The target is the DNA-binding transcriptional regulator YdaS (Cro superfamily) from Martelella.

Target sequence: MKARLSSKDMLAESRKICLQTGMEYFCTLAKQTAGGPVALAKAIGNVSPQAVSQWKRVPAGRVLQVERIVSISRHDLRPDIYGHHSSELEAE

Starting nanobody, numbered sequentially along the chain: DVQLVESGGGVVQPGGSLRLSCVASGYTSSRSIMGWYRQAPGKEREKVAHIGSTGLTNYADSAKGRFTISRDESKNTVYLQMNSLRPEDTAAYYCRADNVRNLQAYWGQGTLVTVSS

All structures, and all verdicts on whether binding rises, falls or holds, are computed rather than measured.

## Trial 1

What does S30→A/N58→S/D98→G do to the starting nanobody, the first template?

It is predicted to impair binding. In CDR2, N58 hydrogen-bonds to the backbone of target I69; in CDR3, D98 hydrogen-bonds to target Y25 and rests against L29. Serine may fall short, and glycine has no side chain to offer. CDR1's S30 has no steady contact to lose. The variant cannot be placed reliably on the target, so these reasons are inferences.

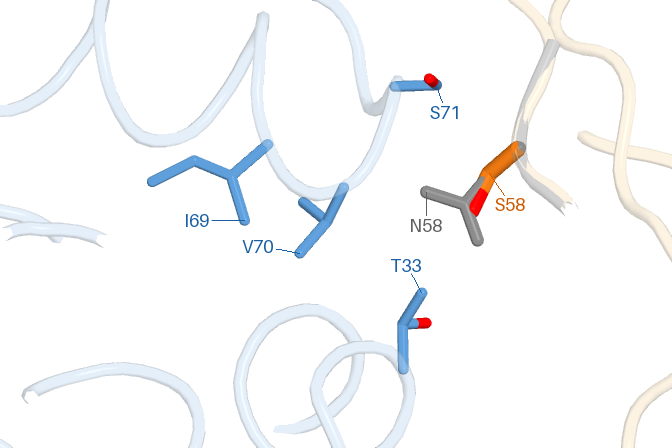
N58→S on the template's pose near target T33, I69, V70 and S71, with the old side chain gray, the new orange and the target blue. These views use one predicted model apiece and draw its polar contacts as dashes; a bond that most other predictions lack is treated as absent in the text.

## Trial 2

How does H50→Q/L56→F/L103→V compare with the template?

It comes out behind in the prediction, with no dependable pose. In the template's CDR2, H50 hydrogen-bonds to the target backbone at V70 and S71, while L56 lies against target E67 and S71. CDR3's L103 covers target helix residues T21, G22, Y25 and F26. The substitutions roughly preserve polarity, so altered shape may be the problem.

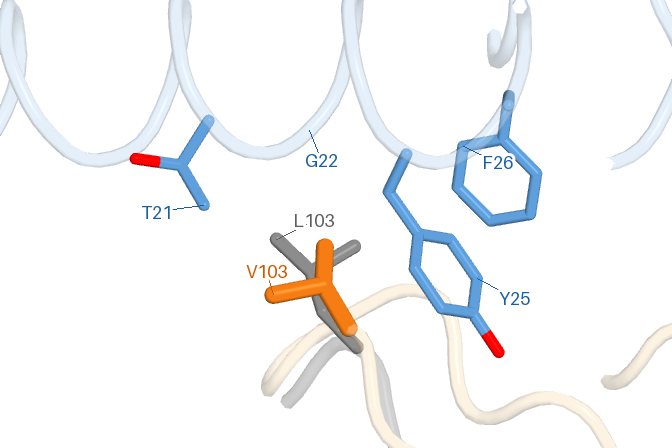
L103→V beside target T21, G22, Y25 and F26.

## Trial 3

What follows from R31→P/I33→D in CDR1 together with G52→A in CDR2?

Predicted binding is greatly impaired, and the pose is uncertain. Binder I33 sits against the hydrophobic target residues F26 and I72, where burying aspartate's charge would probably be costly. Binder R31 and G52 only graze the target, though replacing them could reshape their loops.

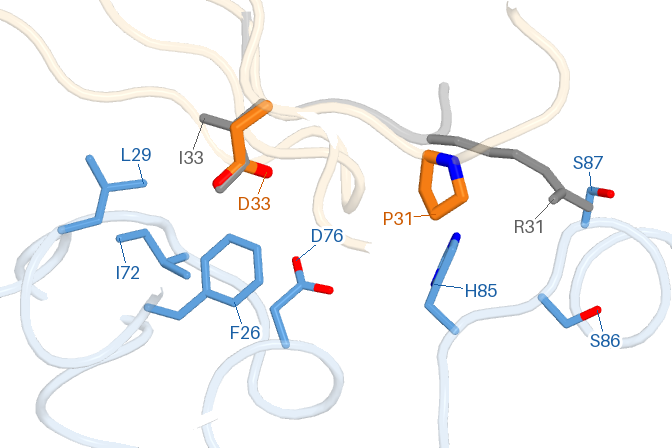
I33→D/R31→P on the template's pose, near target F26, I72 and S87.

## Trial 4

Does G52→L/T57→N/D98→N help or hurt?

This variant falls far behind in the prediction and has no reliable placement. Leucine at binder position 52 may crowd target S71, and asparagine at 98 removes the charge from a hydrogen-bond partner of target Y25. CDR2's T57 bonds to target S71 through its backbone, making its side chain a less obvious culprit.

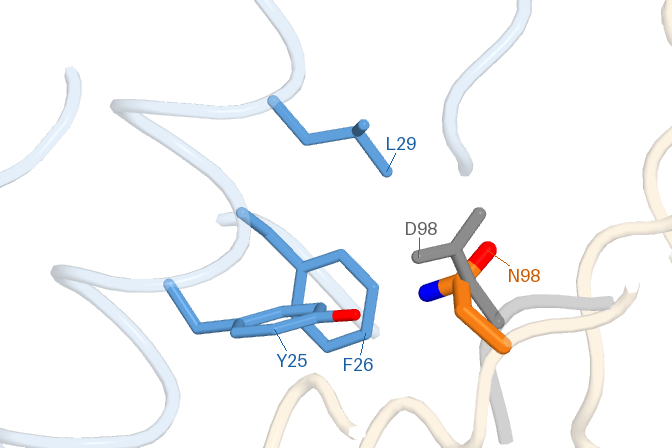
D98→N on the template's pose, near target Y25, F26 and L29.

## Trial 5

How does S30→T/L56→F/L103→H fare?

It is predicted to impair binding, leaving the new contacts unclear. Histidine puts a polar ring where binder L103 meets the aromatic target residues Y25 and F26. Phenylalanine at binder position 56 again accompanies a loss, perhaps through its bulk, but neither effect is isolated.

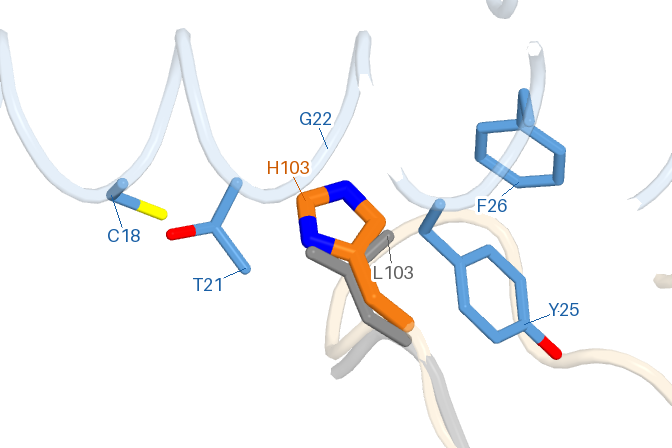
L103→H beside target T21, G22, Y25 and F26.

## Trial 6

What happens with G52→S/T54→Q/L103→P?

Binding is predicted to improve greatly, and this becomes the template. In CDR2, the longer Q54 keeps threonine's contact with target S73, reaches H75 and hydrogen-bonds to H85. The small S52 brushes the target's S71–S73 loop. Binder P103 still covers target G22, Y25 and F26, and the backbone of binder A105 gains a hydrogen bond to Y25. Proline may hold CDR3 in a suitable shape, although the credit belongs to the set.

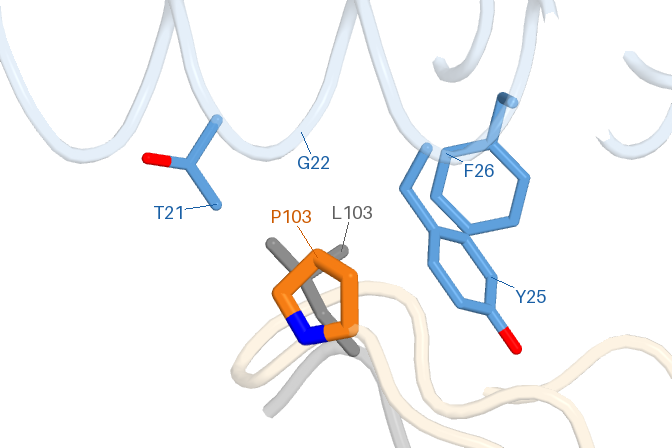
L103→P beside target T21, G22, Y25 and F26.

## Trial 7

Where does T57→I/N99→T/Q104→R stand against this template?

It comes out ahead in the prediction and is carried forward. Binder I57 retains the backbone hydrogen bond to target S71, while CDR3 positions 99 and 104 still only skim target F26 and Y25, respectively. Binder N58 loosens against S71. These contacts do not explain the gain.

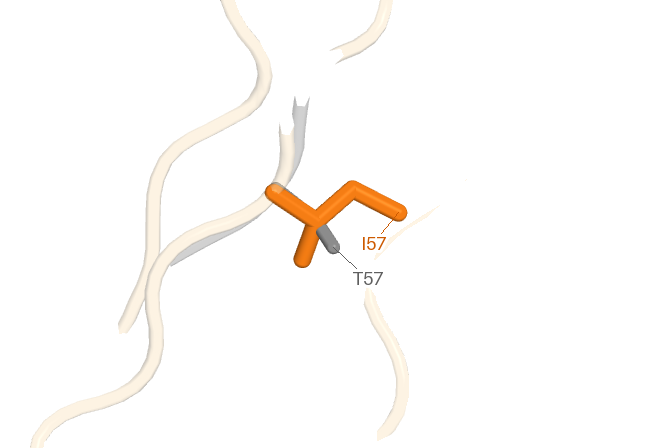
T57→I, with no target residue close enough to draw.

## Trial 8

What is the effect of R31→L/I33→S/L56→D?

The set is predicted to impair binding severely, and no trustworthy pose emerges. In the template, R31 leans on target E88, an opposite charge that leucine cannot complement. Serine at 33 offers little hydrophobic surface to target F26 and I72, and aspartate at 56 may repel target E67.

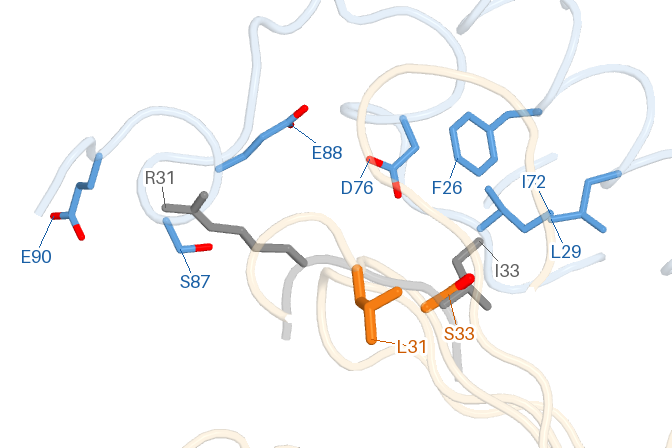
R31→L/I33→S on the template's pose, near target F26, I72 and E88.

## Trial 9

How does the binder respond to S53→L/N58→D/D98→L?

It comes out far behind in the prediction, its placement unresolved. CDR2's S53 hydrogen-bonds to target D76, as binder D98 does to target Y25, and leucine side chains can form neither bond. Binder N58 makes only light contact in this template, so its part is harder to judge.

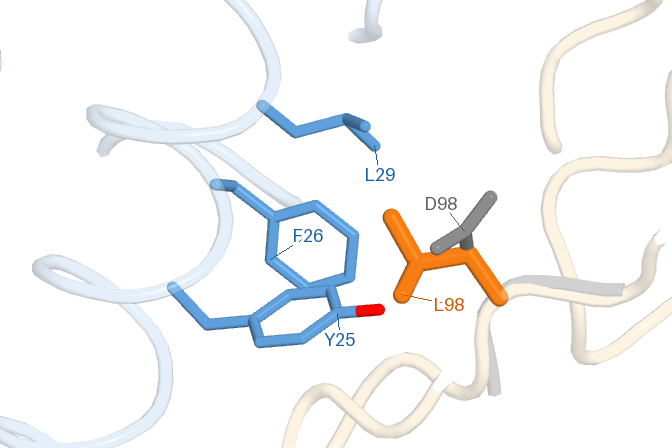
D98→L on the template's pose, near target Y25, F26 and L29.

## Trial 10

What comes of S52→T/S53→T/T99→F?

Predicted binding is impaired. Binder position 53 loses its hydrogen bond to target D76, Q54 slips off target S73 and H75, and L56 trades target E67 for I72 and S73. Binder R31 gains contact with target H85, while F99, though larger, still only grazes F26. The branched threonines may displace CDR2.

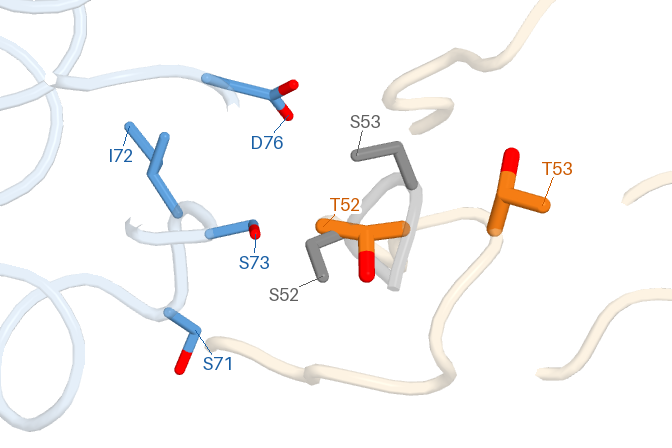
S52→T/S53→T beside target S71, I72, S73 and D76.

## Trial 11

What does R96→D/D98→E/P103→L, all in CDR3, do?

The prediction puts it far behind, without a settled pose. Binder R96 lightly touches target Y25 and L29, and reversing its charge could repel the acid at binder position 98. Glutamate there may be too long for the bond to Y25, while leucine at 103 gives up proline's rigidity.

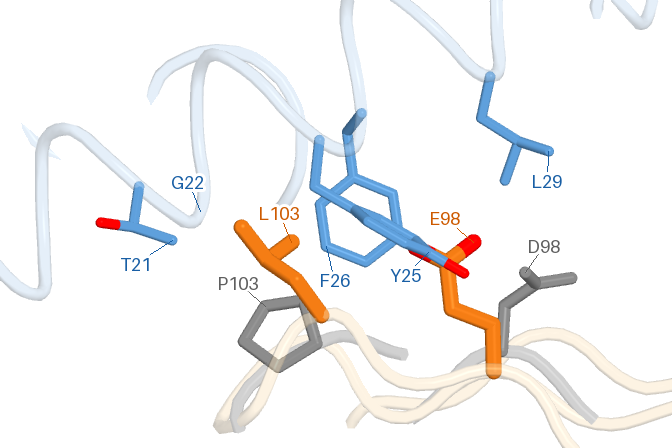
P103→L/D98→E on the template's pose, near target G22, Y25, F26 and L29.

## Trial 12

Does R31→I/S32→H/N102→G help or hurt?

It is predicted to improve binding and becomes the template. Where CDR1's S32 has no steady contact, H32 hydrogen-bonds to target D76 and lies against E88, plausibly a good setting for a hydrogen-bond donor. Binder I31 lets go of E88, S53 and V100 release D76, and Q54 leaves target H75. CDR3's G102 brushes target T21, and binder P103, L56 and framework K47 gain contact with target T21, S73 and T33, respectively. Histidine's own share is not isolated.

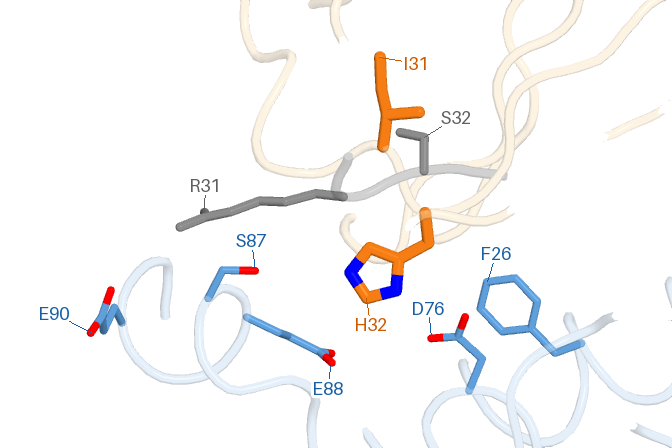
S32→H/R31→I beside target F26, D76 and E88.

## Trial 13

How does Y27→L/D98→F/G102→S compare?

It is predicted to impair binding heavily and cannot be positioned with confidence. CDR1's Y27 and CDR3's G102 make only glancing contact, with target A91 and T21. The likelier cause is phenylalanine at 98, which adds bulk and cannot replace the hydrogen bond to target Y25.

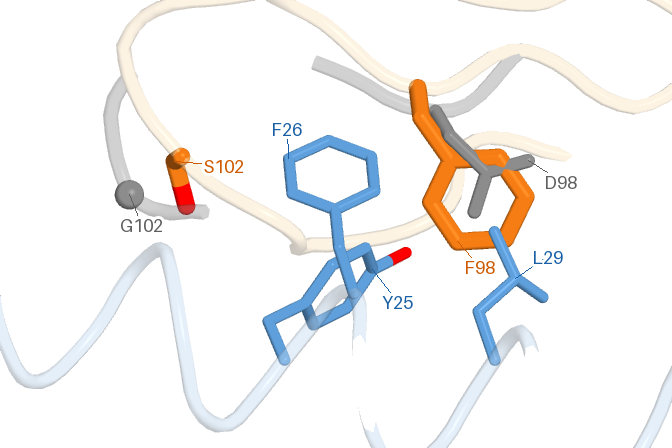
D98→F/G102→S on the template's pose, near target Y25, F26 and L29.

## Trial 14

What results from H50→F/D98→L/A105→Y?

The variant lands far behind in the prediction, with no clear pose. Nonpolar side chains cannot reproduce the hydrogen bonds from binder H50 to the target backbone or from D98 to target Y25. Binder A105 bonds to Y25 through its backbone, an approach that a large tyrosine might obstruct.

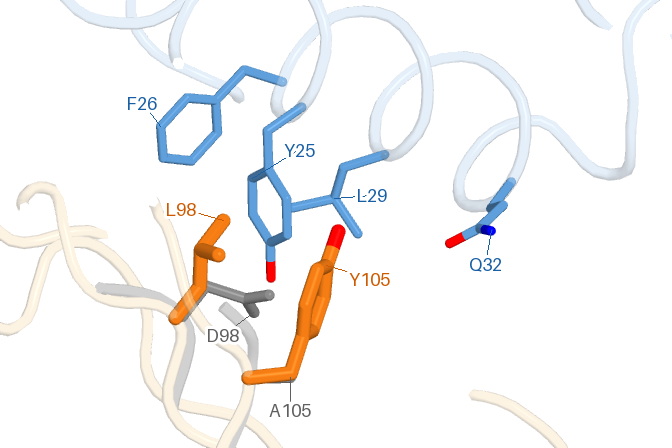
A105→Y/D98→L on the template's pose, near target Y25, F26, L29 and Q32.

## Trial 15

Where does H32→I/I57→L/R104→I stand?

It comes out far behind in the prediction. Binder positions 57 and 104 keep their backbone hydrogen bonds to target S71 and Y25. Binder I32 touches target F26 and D76 but loses histidine's hydrogen bond and its contact with E88, perhaps leaving D76 covered without a polar partner. Binder K47, N58 and D98 also lose packing against target T33, V70 and L29, respectively.

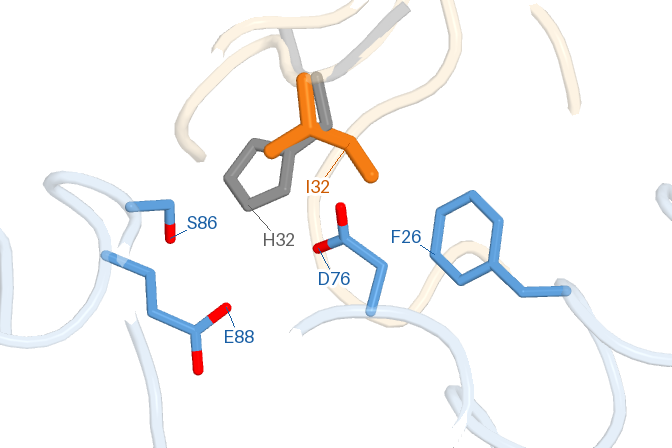
H32→I beside target F26, D76, S86 and E88.

## Trial 16

What happens with Y27→L/L56→Y/A105→P?

Predicted binding is sharply impaired, and the pose is unreliable. Binder L56 nestles against target E67 and the S71–S73 loop, where tyrosine may be too bulky. Proline at 105 removes the backbone NH and could disrupt the bond to target Y25. Binder Y27 has little contact to lose.

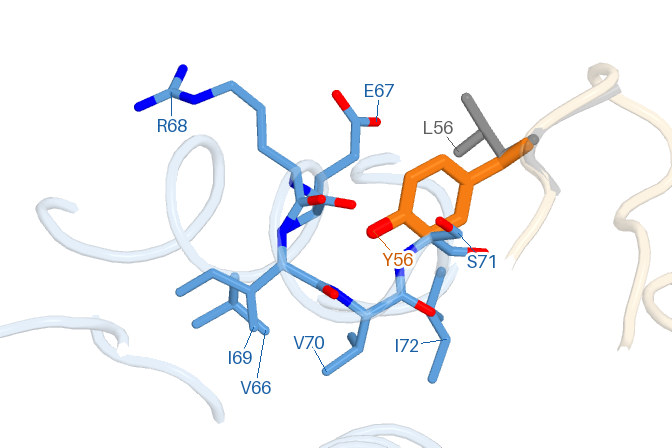
L56→Y on the template's pose, near target E67, V70, S71 and I72.

## The design and its interface

The best design is the template from trial 12, far ahead of the start in the prediction. It carries R31→I/S32→H/G52→S/T54→Q/T57→I/N99→T/N102→G/L103→P/Q104→R.

Its sequence: DVQLVESGGGVVQPGGSLRLSCVASGYTSSIHIMGWYRQAPGKEREKVAHISSQGLINYADSAKGRFTISRDESKNTVYLQMNSLRPEDTAAYYCRADTVRGPRAYWGQGTLVTVSS

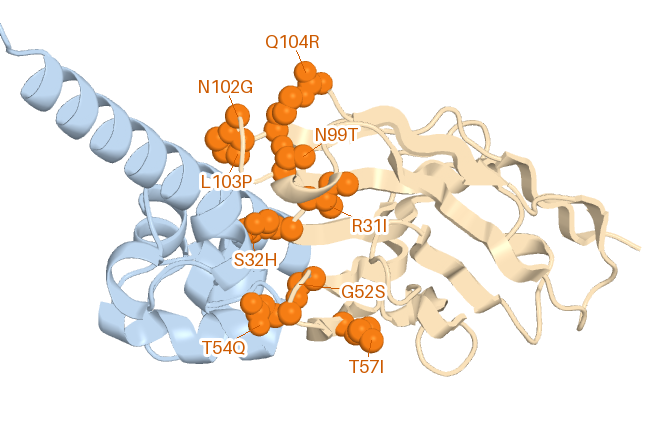
The final complex, with the target pale blue, the binder pale orange and side chains that differ from the start as orange spheres.

Because substitutions come in sets, preferences at single positions remain inferences. Against the target helix bearing Y25 and F26, the predictions favor a binder with hydrophobic I33, proline at 103, aspartate at 98, and backbone at 104 and 105 available to bond with Y25. Along target I69–S73, they favor hydrogen bonds from binder H50, N58 and the backbone of 57, with leucine at 56 and a small serine at 52. Target D76 and H85 appear best served by polar side chains long enough to reach them, binder H32 and Q54.

The predictions disfavor every tested set that replaces binder D98 or H50, makes 33 polar or 32 nonpolar, puts an aromatic or acidic residue at 56, or enlarges 52 or 53 beyond serine.